# Fitting a minibinder to a hagfish galectin

The surface this binder covers is a patch of beta strands with aromatic and aliphatic side chains at its centre, bordered by loops rich in arginine and lysine and by a short acidic helical stretch. It belongs to a galectin from Eptatretus burgeri. The structures and binding effects described here, however plausible, are computed predictions and have not been measured.

Target sequence: MASLLTVPVPSHYFHILLQNLQPGPCPQDSYVKGTVAERFPLASSRQNILKIVLHEGMQDEETPAHITINVYFFGSLAEEADSTIREADLLALTGFQVTNSPSRKKDGHFHLQLELSKEDHSVVFF

Starting minibinder, 66 residues: SREERLYLATRIYMFLTVAEIQKPEFEEEIKDGEASEEDKQAAREFIEFFEGNEGRLDALVEELRQ

Structure prediction before any mutation:
Amino acid sequence: MASLLTVPVPSHYFHILLQNLQPGPCPQDSYVKGTVAERFPLASSRQNILKIVLHEGMQDEETPAHITINVYFFGSLAEEADSTIREADLLALTGFQVTNSPSRKKDGHFHLQLELSKEDHSVVFF
Amino acid sequence: SREERLYLATRIYMFLTVAEIQKPEFEEEIKDGEASEEDKQAAREFIEFFEGNEGRLDALVEELRQ
């Protein structure tokens, strides 16, 4: 199953603002959206892992707050994301898991983080 | 069920993967003169939790996978 698609997120999907995320699985037919503010080198520990920082909204958007969030890709999805995702890309993400970020105060990012994997059937839309 | 056990193993393995990457970042934060004491204490607690449980979690992953 393809996990990174060069097509818009389906029009019936609901856009969840980062400030409204809750720990647990991504709700059905829902996505978060943002631009890649930072991209880290692909790392290898127990498995391949890619970290990016996603920024919700531009400074000139109507949204009252700008939120950055840590996003992790695992395994073969991490490898595909490493070869495909670039800084400044506008992404929509689905099928993620939301967990508490242990580093939220360290890097100033949102207190939740996103985890994407093929096991969860996570999908990235460009 | 076996499906649930394998999925749980996958979640634990993902946690261990992230934690292993984050540990050196927290170790650097503890040394950072600009980090608040609250941030440093959170970093120490994370490291202590990870180091104290890493072996048991690895073993649990293996057990769940059979």

Helix 1 of the binder makes most of the contacts, and helix 2 reaches the bordering loops. Each step applies a few swaps to the incumbent, the best design so far, and is judged against it. Swaps always refer to binder residues.

## Helix 1 across the target's strands

Q: Is the R11Y/E20R/Q22H variant predicted to strengthen or weaken binding?

A: It is predicted to weaken it greatly, and no reliable bound arrangement emerges. In the start, binder R11 forms salt bridges with target E115 and D120, binder E20 pairs with target R46, and binder Q22 hydrogen-bonds to target Y72. Losing those charge pairs while placing arginine beside arginine is a plausible cause. The start remains the incumbent.

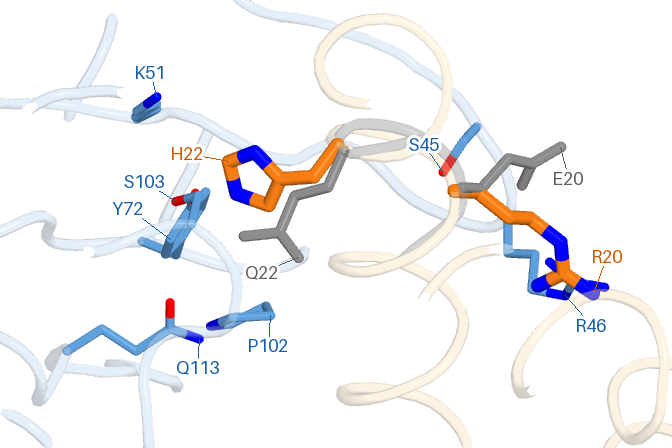
Q22H and E20R are laid onto the earlier design's pose near target S45, R46, Y72 and P102, with old side chains gray, new ones orange and target residues blue. In every panel, a dashed line is a polar contact in that particular model; a bond that most other predictions lack is treated as absent in the text.

Q: Suppose R11E/Y13L/Q22W is introduced. What happens to predicted binding?

A: It decreases, and the swaps are dropped. Binder W22 keeps the hydrogen bond to target Y72 and lies against its ring. Binder L13 still touches target R46 and Q47 but cannot make tyrosine's bond to the R46 backbone. The likeliest liability is binder E11, which brings a negative charge up to target E115 and D120.

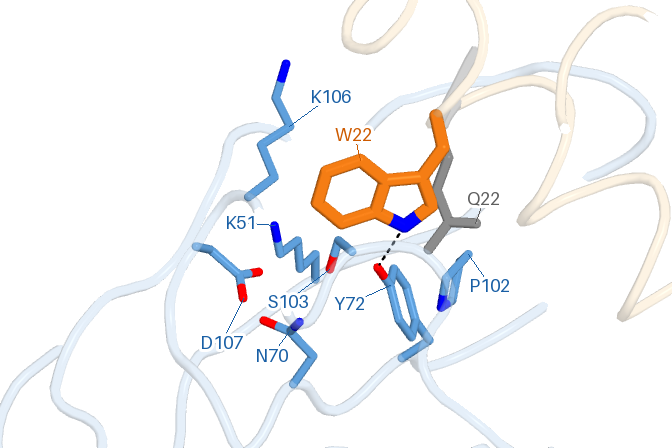
Q22W is shown with target Y72, P102 and S103.

Q: Could you tell me whether R11Y/D58E makes this a weaker binder?

A: Yes, it is predicted to be weaker, so the start stays. On helix 2, binder E58 preserves the salt bridge to target R46. Binder Y11 hydrogen-bonds to target Q97 and D120, but these neutral contacts may be a poor exchange for arginine's salt bridges.

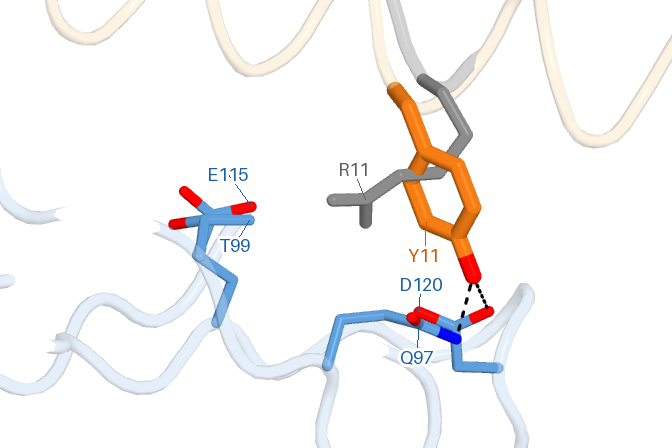
R11Y is shown with target Q97, T99, E115 and D120.

Q: In what direction, if any, would Y13L/M14K/Q22W move predicted binding?

A: Upward, and this becomes the incumbent. Binder M14 rested against target F74 and S117. Lysine keeps the F74 contact while hydrogen-bonding to S117 and forming a salt bridge with target D120, as suits a greasy stem with a charged tip. Binder L13 stays by target R46 and Q47, and binder W22 bonds to target Y72 while covering P102, S103 and D107.

The second step also had Y13L/Q22W, so the difference between them lies in keeping R11 and adding K14. The target's acidic edge appears to favor positive partners.

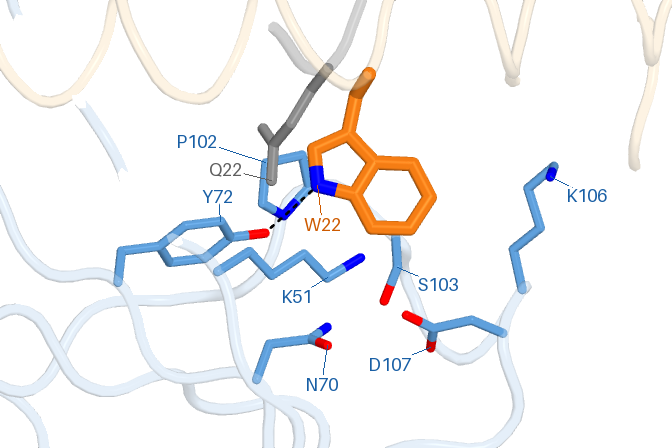
Q22W is shown near target Y72, P102, S103 and D107.

Q: If R11F/E20K were adopted, would it be worth keeping for binding?

A: No, predicted binding declines steeply and the binder finds no dependable placement. Binder R11 only grazes target Q97 and T99 in this incumbent, whereas binder E20 bonds to target S45 and pairs with R46. A positive residue facing R46 is again a suspect, though position 11 changes on both occasions.

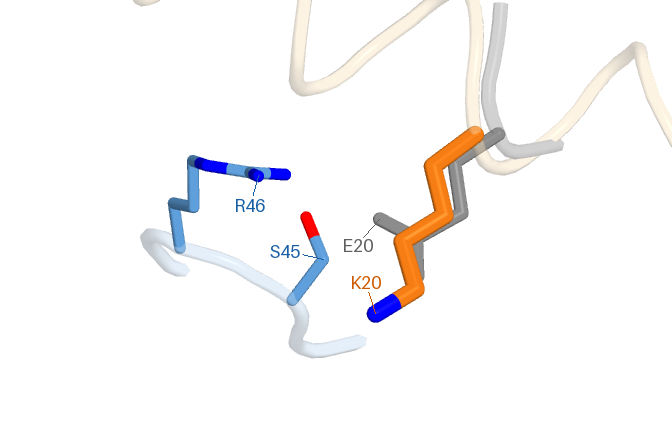
E20K is shown with target S45 and R46.

## The target's acidic edge, its R46 loop and the binder's outlying positions

Q: Claim: the T10R/E54S variant and the incumbent are predicted to bind about equally. True or false?

A: False; the variant is predicted to bind better and takes over. Binder R10 touches target E119, as threonine did, and its charge may suit that acidic edge even without a salt bridge. On helix 2, S54 gives up glutamate's bridge to target R46, which binder E20 and D58 still serve. Binder I21 also gains contact with target Y72. Neither swap can be credited alone.

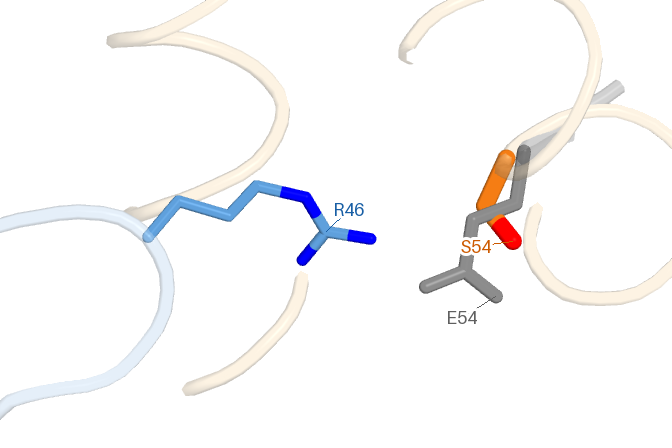
E54S is shown beside target R46.

Q: Is L13Q/D58S expected to strengthen or weaken binding?

A: It is expected to weaken it, and is set aside. Binder Q13 keeps leucine's contact with target R46 but loses target Q47. Binder S58 offers R46 a hydrogen bond in place of a salt bridge. With E54 already gone, that arginine may have too little negative charge around it.

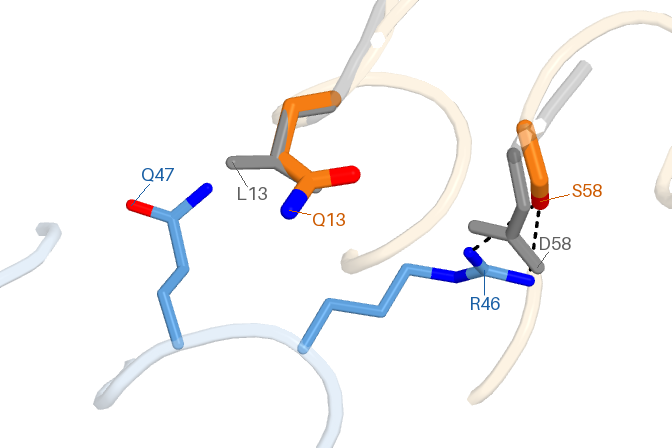
L13Q and D58S are shown with target R46 and Q47.

Q: Suppose R11W/K14I/F46Q goes in. What happens to modelled binding?

A: It falls sharply, leaving the incumbent in place. Binder I14 still meets target F74 but cannot make lysine's polar links to S117 and D120. Binder W11 loses arginine's hold on target Q97 and E115, and helix 2's Q46 loses phenylalanine's contact with target P102. A new bridge from binder R10 to target D120 apparently cannot compensate.

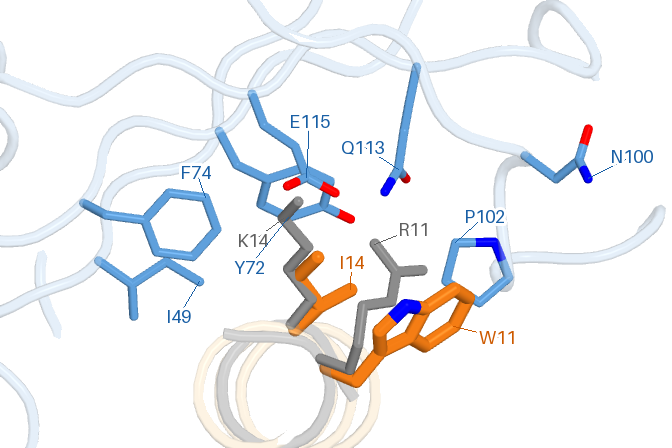
K14I and R11W are shown near target F74, Q113 and E115, with the old binder laid onto the new pose.

Q: Might R2K/P24K make this a weaker binder?

A: Not weaker; it is predicted to be stronger, and becomes the incumbent. Neither position holds steady contact with the target before or after, so direct contacts do not explain the gain. Replacing proline may let helix 1 form more regularly. Nearby, binder W22 gains contact with target K105 and binder E25 pairs with target K51, although hydrogen bonds to target Q47 and Q97 disappear.

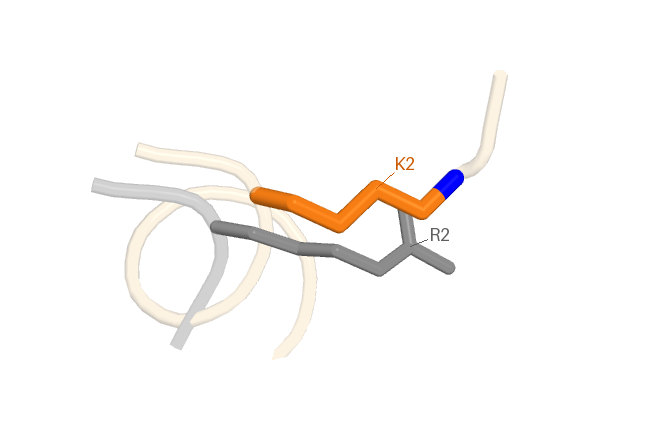
R2K is shown, with no target residue close enough to be drawn.

Q: Which way, if any, would R11S/E20D move predicted binding?

A: Downward, so it is not kept. Binder D20 retains the bridge to target R46 and adds a hydrogen bond to S45. Binder S11, however, no longer reaches target Q97, and the bridge between binder E45 and target R104 is lost. The preserved acid may be why this setback is milder than those involving E20R or E20K.

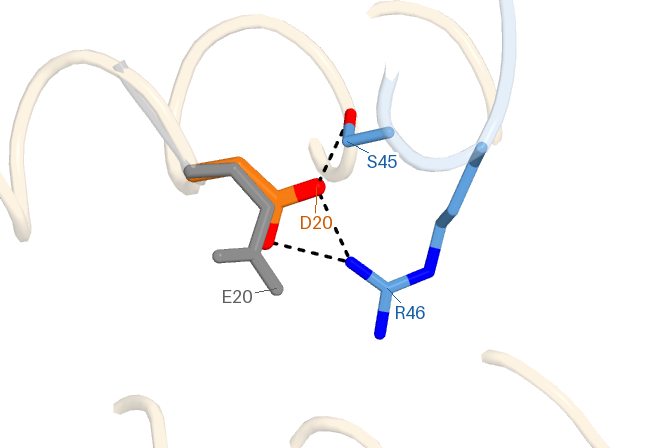
E20D is shown with target S45 and R46.

Q: Would R10L/L13Y be worth keeping for binding?

A: No, predicted binding declines a great deal. Binder Y13 recovers its hydrogen bond to the backbone of target R46, and binder L10 still touches target E119. Removing a positive charge from the acidic edge may matter, as may the contacts binder W22 and E25 lose with target K105. Extra hydrogen bonds do not guarantee a better prediction.

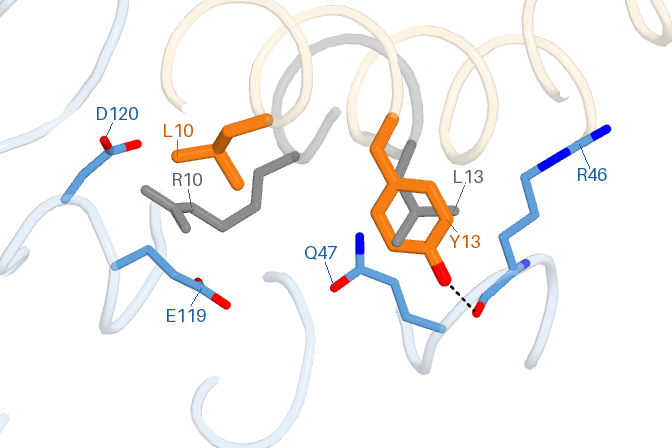
L13Y and R10L are shown with target R46, Q47, E119 and D120.

## The central patch and the basic loops

Q: Claim: T17L/A42F leaves predicted binding about the same. True or false?

A: False; the variant is predicted to bind far worse and is discarded. Binder T17 sits among target Q47, I49 and F74, and leucine keeps these contacts while extending to R46. On helix 2, F42 meets target K106, whereas alanine met R104. Binder V18 also loses target I49, suggesting that the added bulk shifts the binder off its seat.

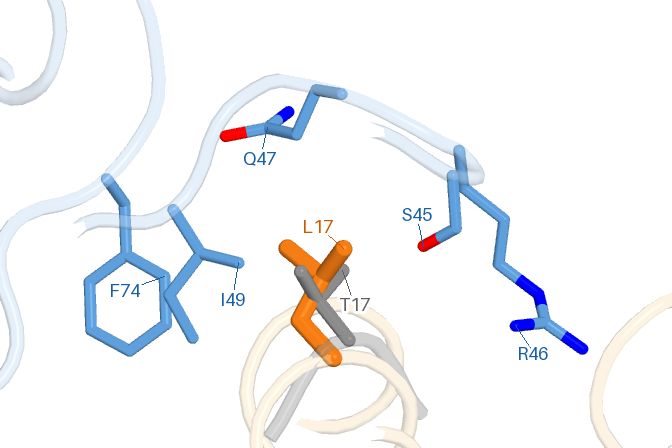
T17L is shown with target R46, Q47, I49 and F74.

Q: Is A42E/E45D/D58V predicted to strengthen or weaken binding?

A: It is predicted to weaken it considerably, so the incumbent stands. Binder E42 gains a salt bridge to target R104, but the shorter D45 loses the one E45 made, so the pairing merely moves. Binder V58 scarcely reaches target R46 and cannot balance its charge, a likely cost.

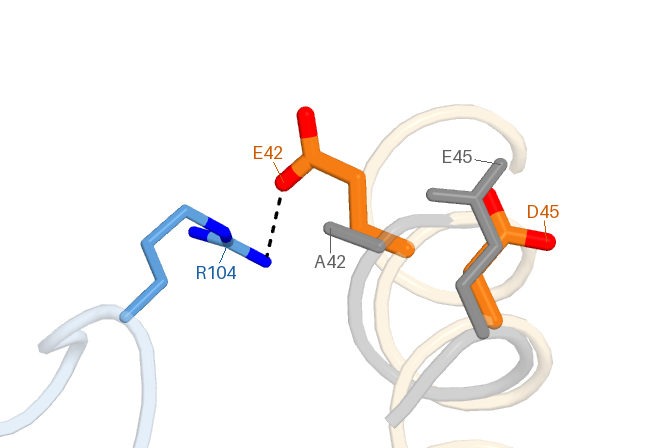
A42E and E45D are shown with target R104.

Q: What happens to computed binding if D39N/D58N is introduced?

A: It drops heavily, and the swaps are rejected. Binder position 39 only brushes the target's lysine loop, at K106 before and K105 after. Binder N58 hydrogen-bonds to target R46, but the salt bridge is gone. Both swaps roughly preserve shape while removing negative charge, which points to charge as important along these basic loops.

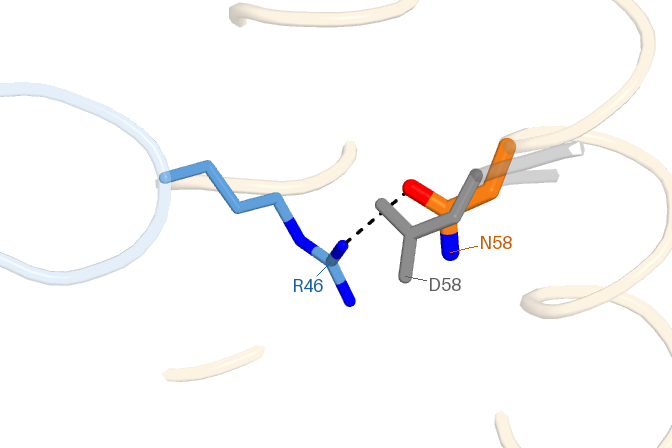
D58N is shown beside target R46.

## Helix 1 from the central patch to the target's K105 loop

Q: Can you tell me whether I21A/E25S/F26M gives a weaker binder?

A: Yes, it is predicted to be weaker and is not carried forward. Binder A21 falls short of target I49, and binder S25 forfeits glutamate's salt bridges to target K51 and K105. Binder M26 keeps phenylalanine's contact with K105 but loses target R104. Hydrophobic cover and charge pairing shrink together, so their shares cannot be separated.

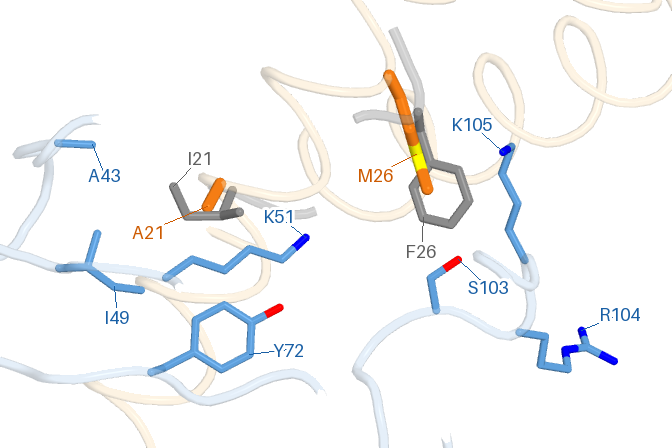
F26M and I21A are shown with target I49, R104 and K105.

Q: In what direction, if any, does R11T/I21L shift predicted binding?

A: Downward, leaving the incumbent unchanged. Binder T11 loses the contact with target Q97. Binder L21 leaves target I49 for K51 and Y72, showing how a change in branching can redirect a side chain of the same size. Binder K14 also loses its hydrogen bond to target S117.

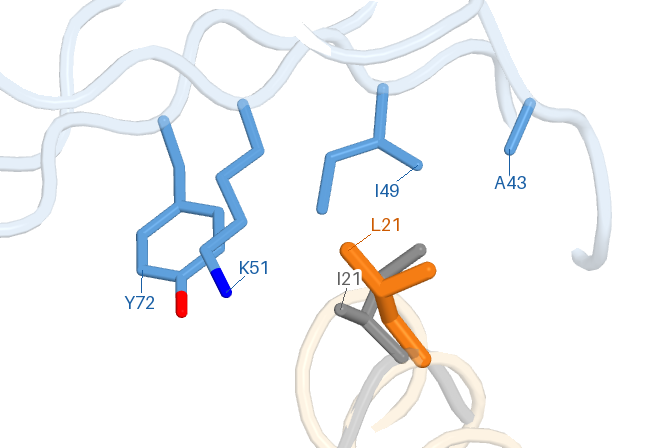
I21L is shown with target I49, K51 and Y72.

Q: If L16Y/E25P/F26D were adopted, would binding benefit?

A: No, predicted binding declines severely, with no trustworthy complex to inspect, and the swaps are dropped. In the incumbent, binder L16 leans on target R46, binder E25 pairs with target K51 and K105, and binder F26 covers target R104 and K105. The variant disturbs all of these positions, and proline may also distort helix 1.

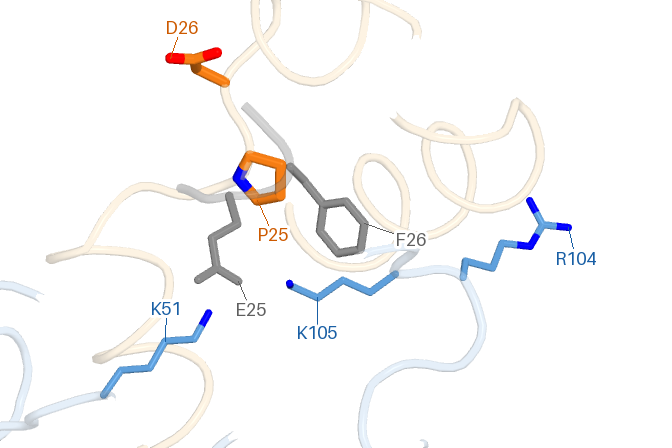
E25P and F26D are laid onto the earlier design's pose near target K51, R104 and K105.

Q: Claim: T17S/V18L and the incumbent are predicted to bind about equally. True or false?

A: False; the variant is predicted to bind much worse and is not kept. Binder S17 hydrogen-bonds to target Q47 and, through the backbone, S45, but loses threonine's contact with target F74. Binder L18 meets target I49, Y72 and F74, as valine did. Binder E25, F26 and A42 lose contacts with the target's R104–K105 loop, so a changed central fit may be felt at the rim.

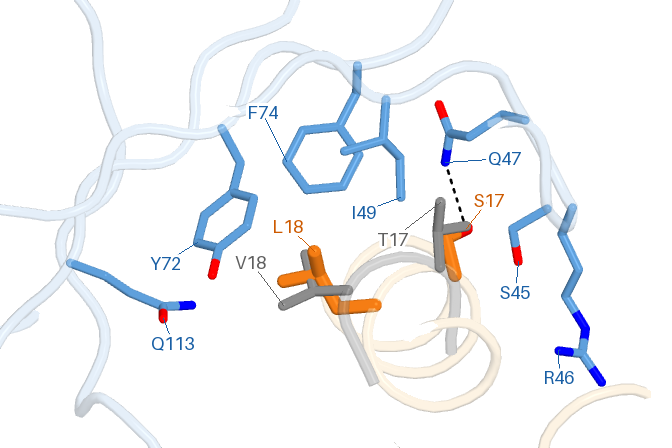
T17S and V18L are shown with target S45, Q47, I49, Y72 and F74.

## What this surface asks of a binder

The best design overall carries R2K/T10R/Y13L/M14K/Q22W/P24K/E54S. It is predicted to bind far better than the start, and its interface is modelled with confidence.

Final sequence: SKEERLYLARRILKFLTVAEIWKKEFEEEIKDGEASEEDKQAAREFIEFFEGNSGRLDALVEELRQ

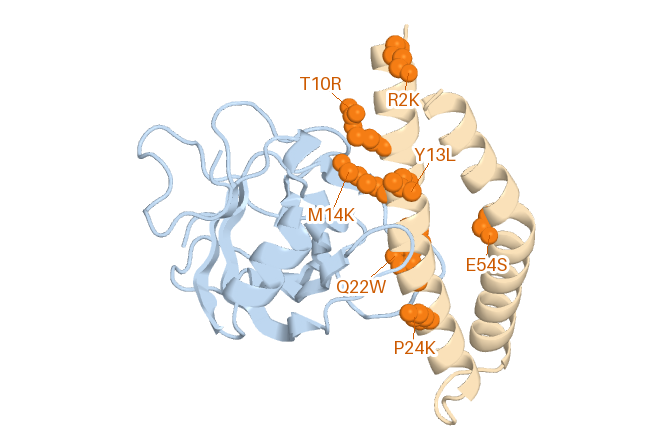
The whole final complex is shown with the target pale blue, the binder pale orange and side chains that differ from the start as orange spheres.

Because the swaps come in groups, preferences at single positions are inferences. At the centre, the predictions favor compact, beta-branched side chains, with binder T17, V18 and I21 over the patch formed by target I49, Y72 and F74. Beside them, binder W22 supplies a broad ring against target P102 and K105 and a hydrogen bond to Y72, while binder F26 covers target R104 and K105.

Around that centre, the predictions favor complementary charge. Binder R10, R11 and K14 give the target's acidic edge long, positive side chains, with K14 linking target F74, S117 and D120. The target's basic side calls for acids: binder E20 and D58 for R46, E25 for K51 and K105, and E45 for R104. Binder L13 and L16 add nonpolar cover along target R46.

The designs that fare poorly in prediction suggest avoiding like charges at binder positions 11 and 20, neutral replacements for D58, resized residues at 17 and 18, and proline in this part of helix 1. Every variant that replaces R11 or D58 falls behind, even with glutamate at 58, so the predictions favor leaving both in place.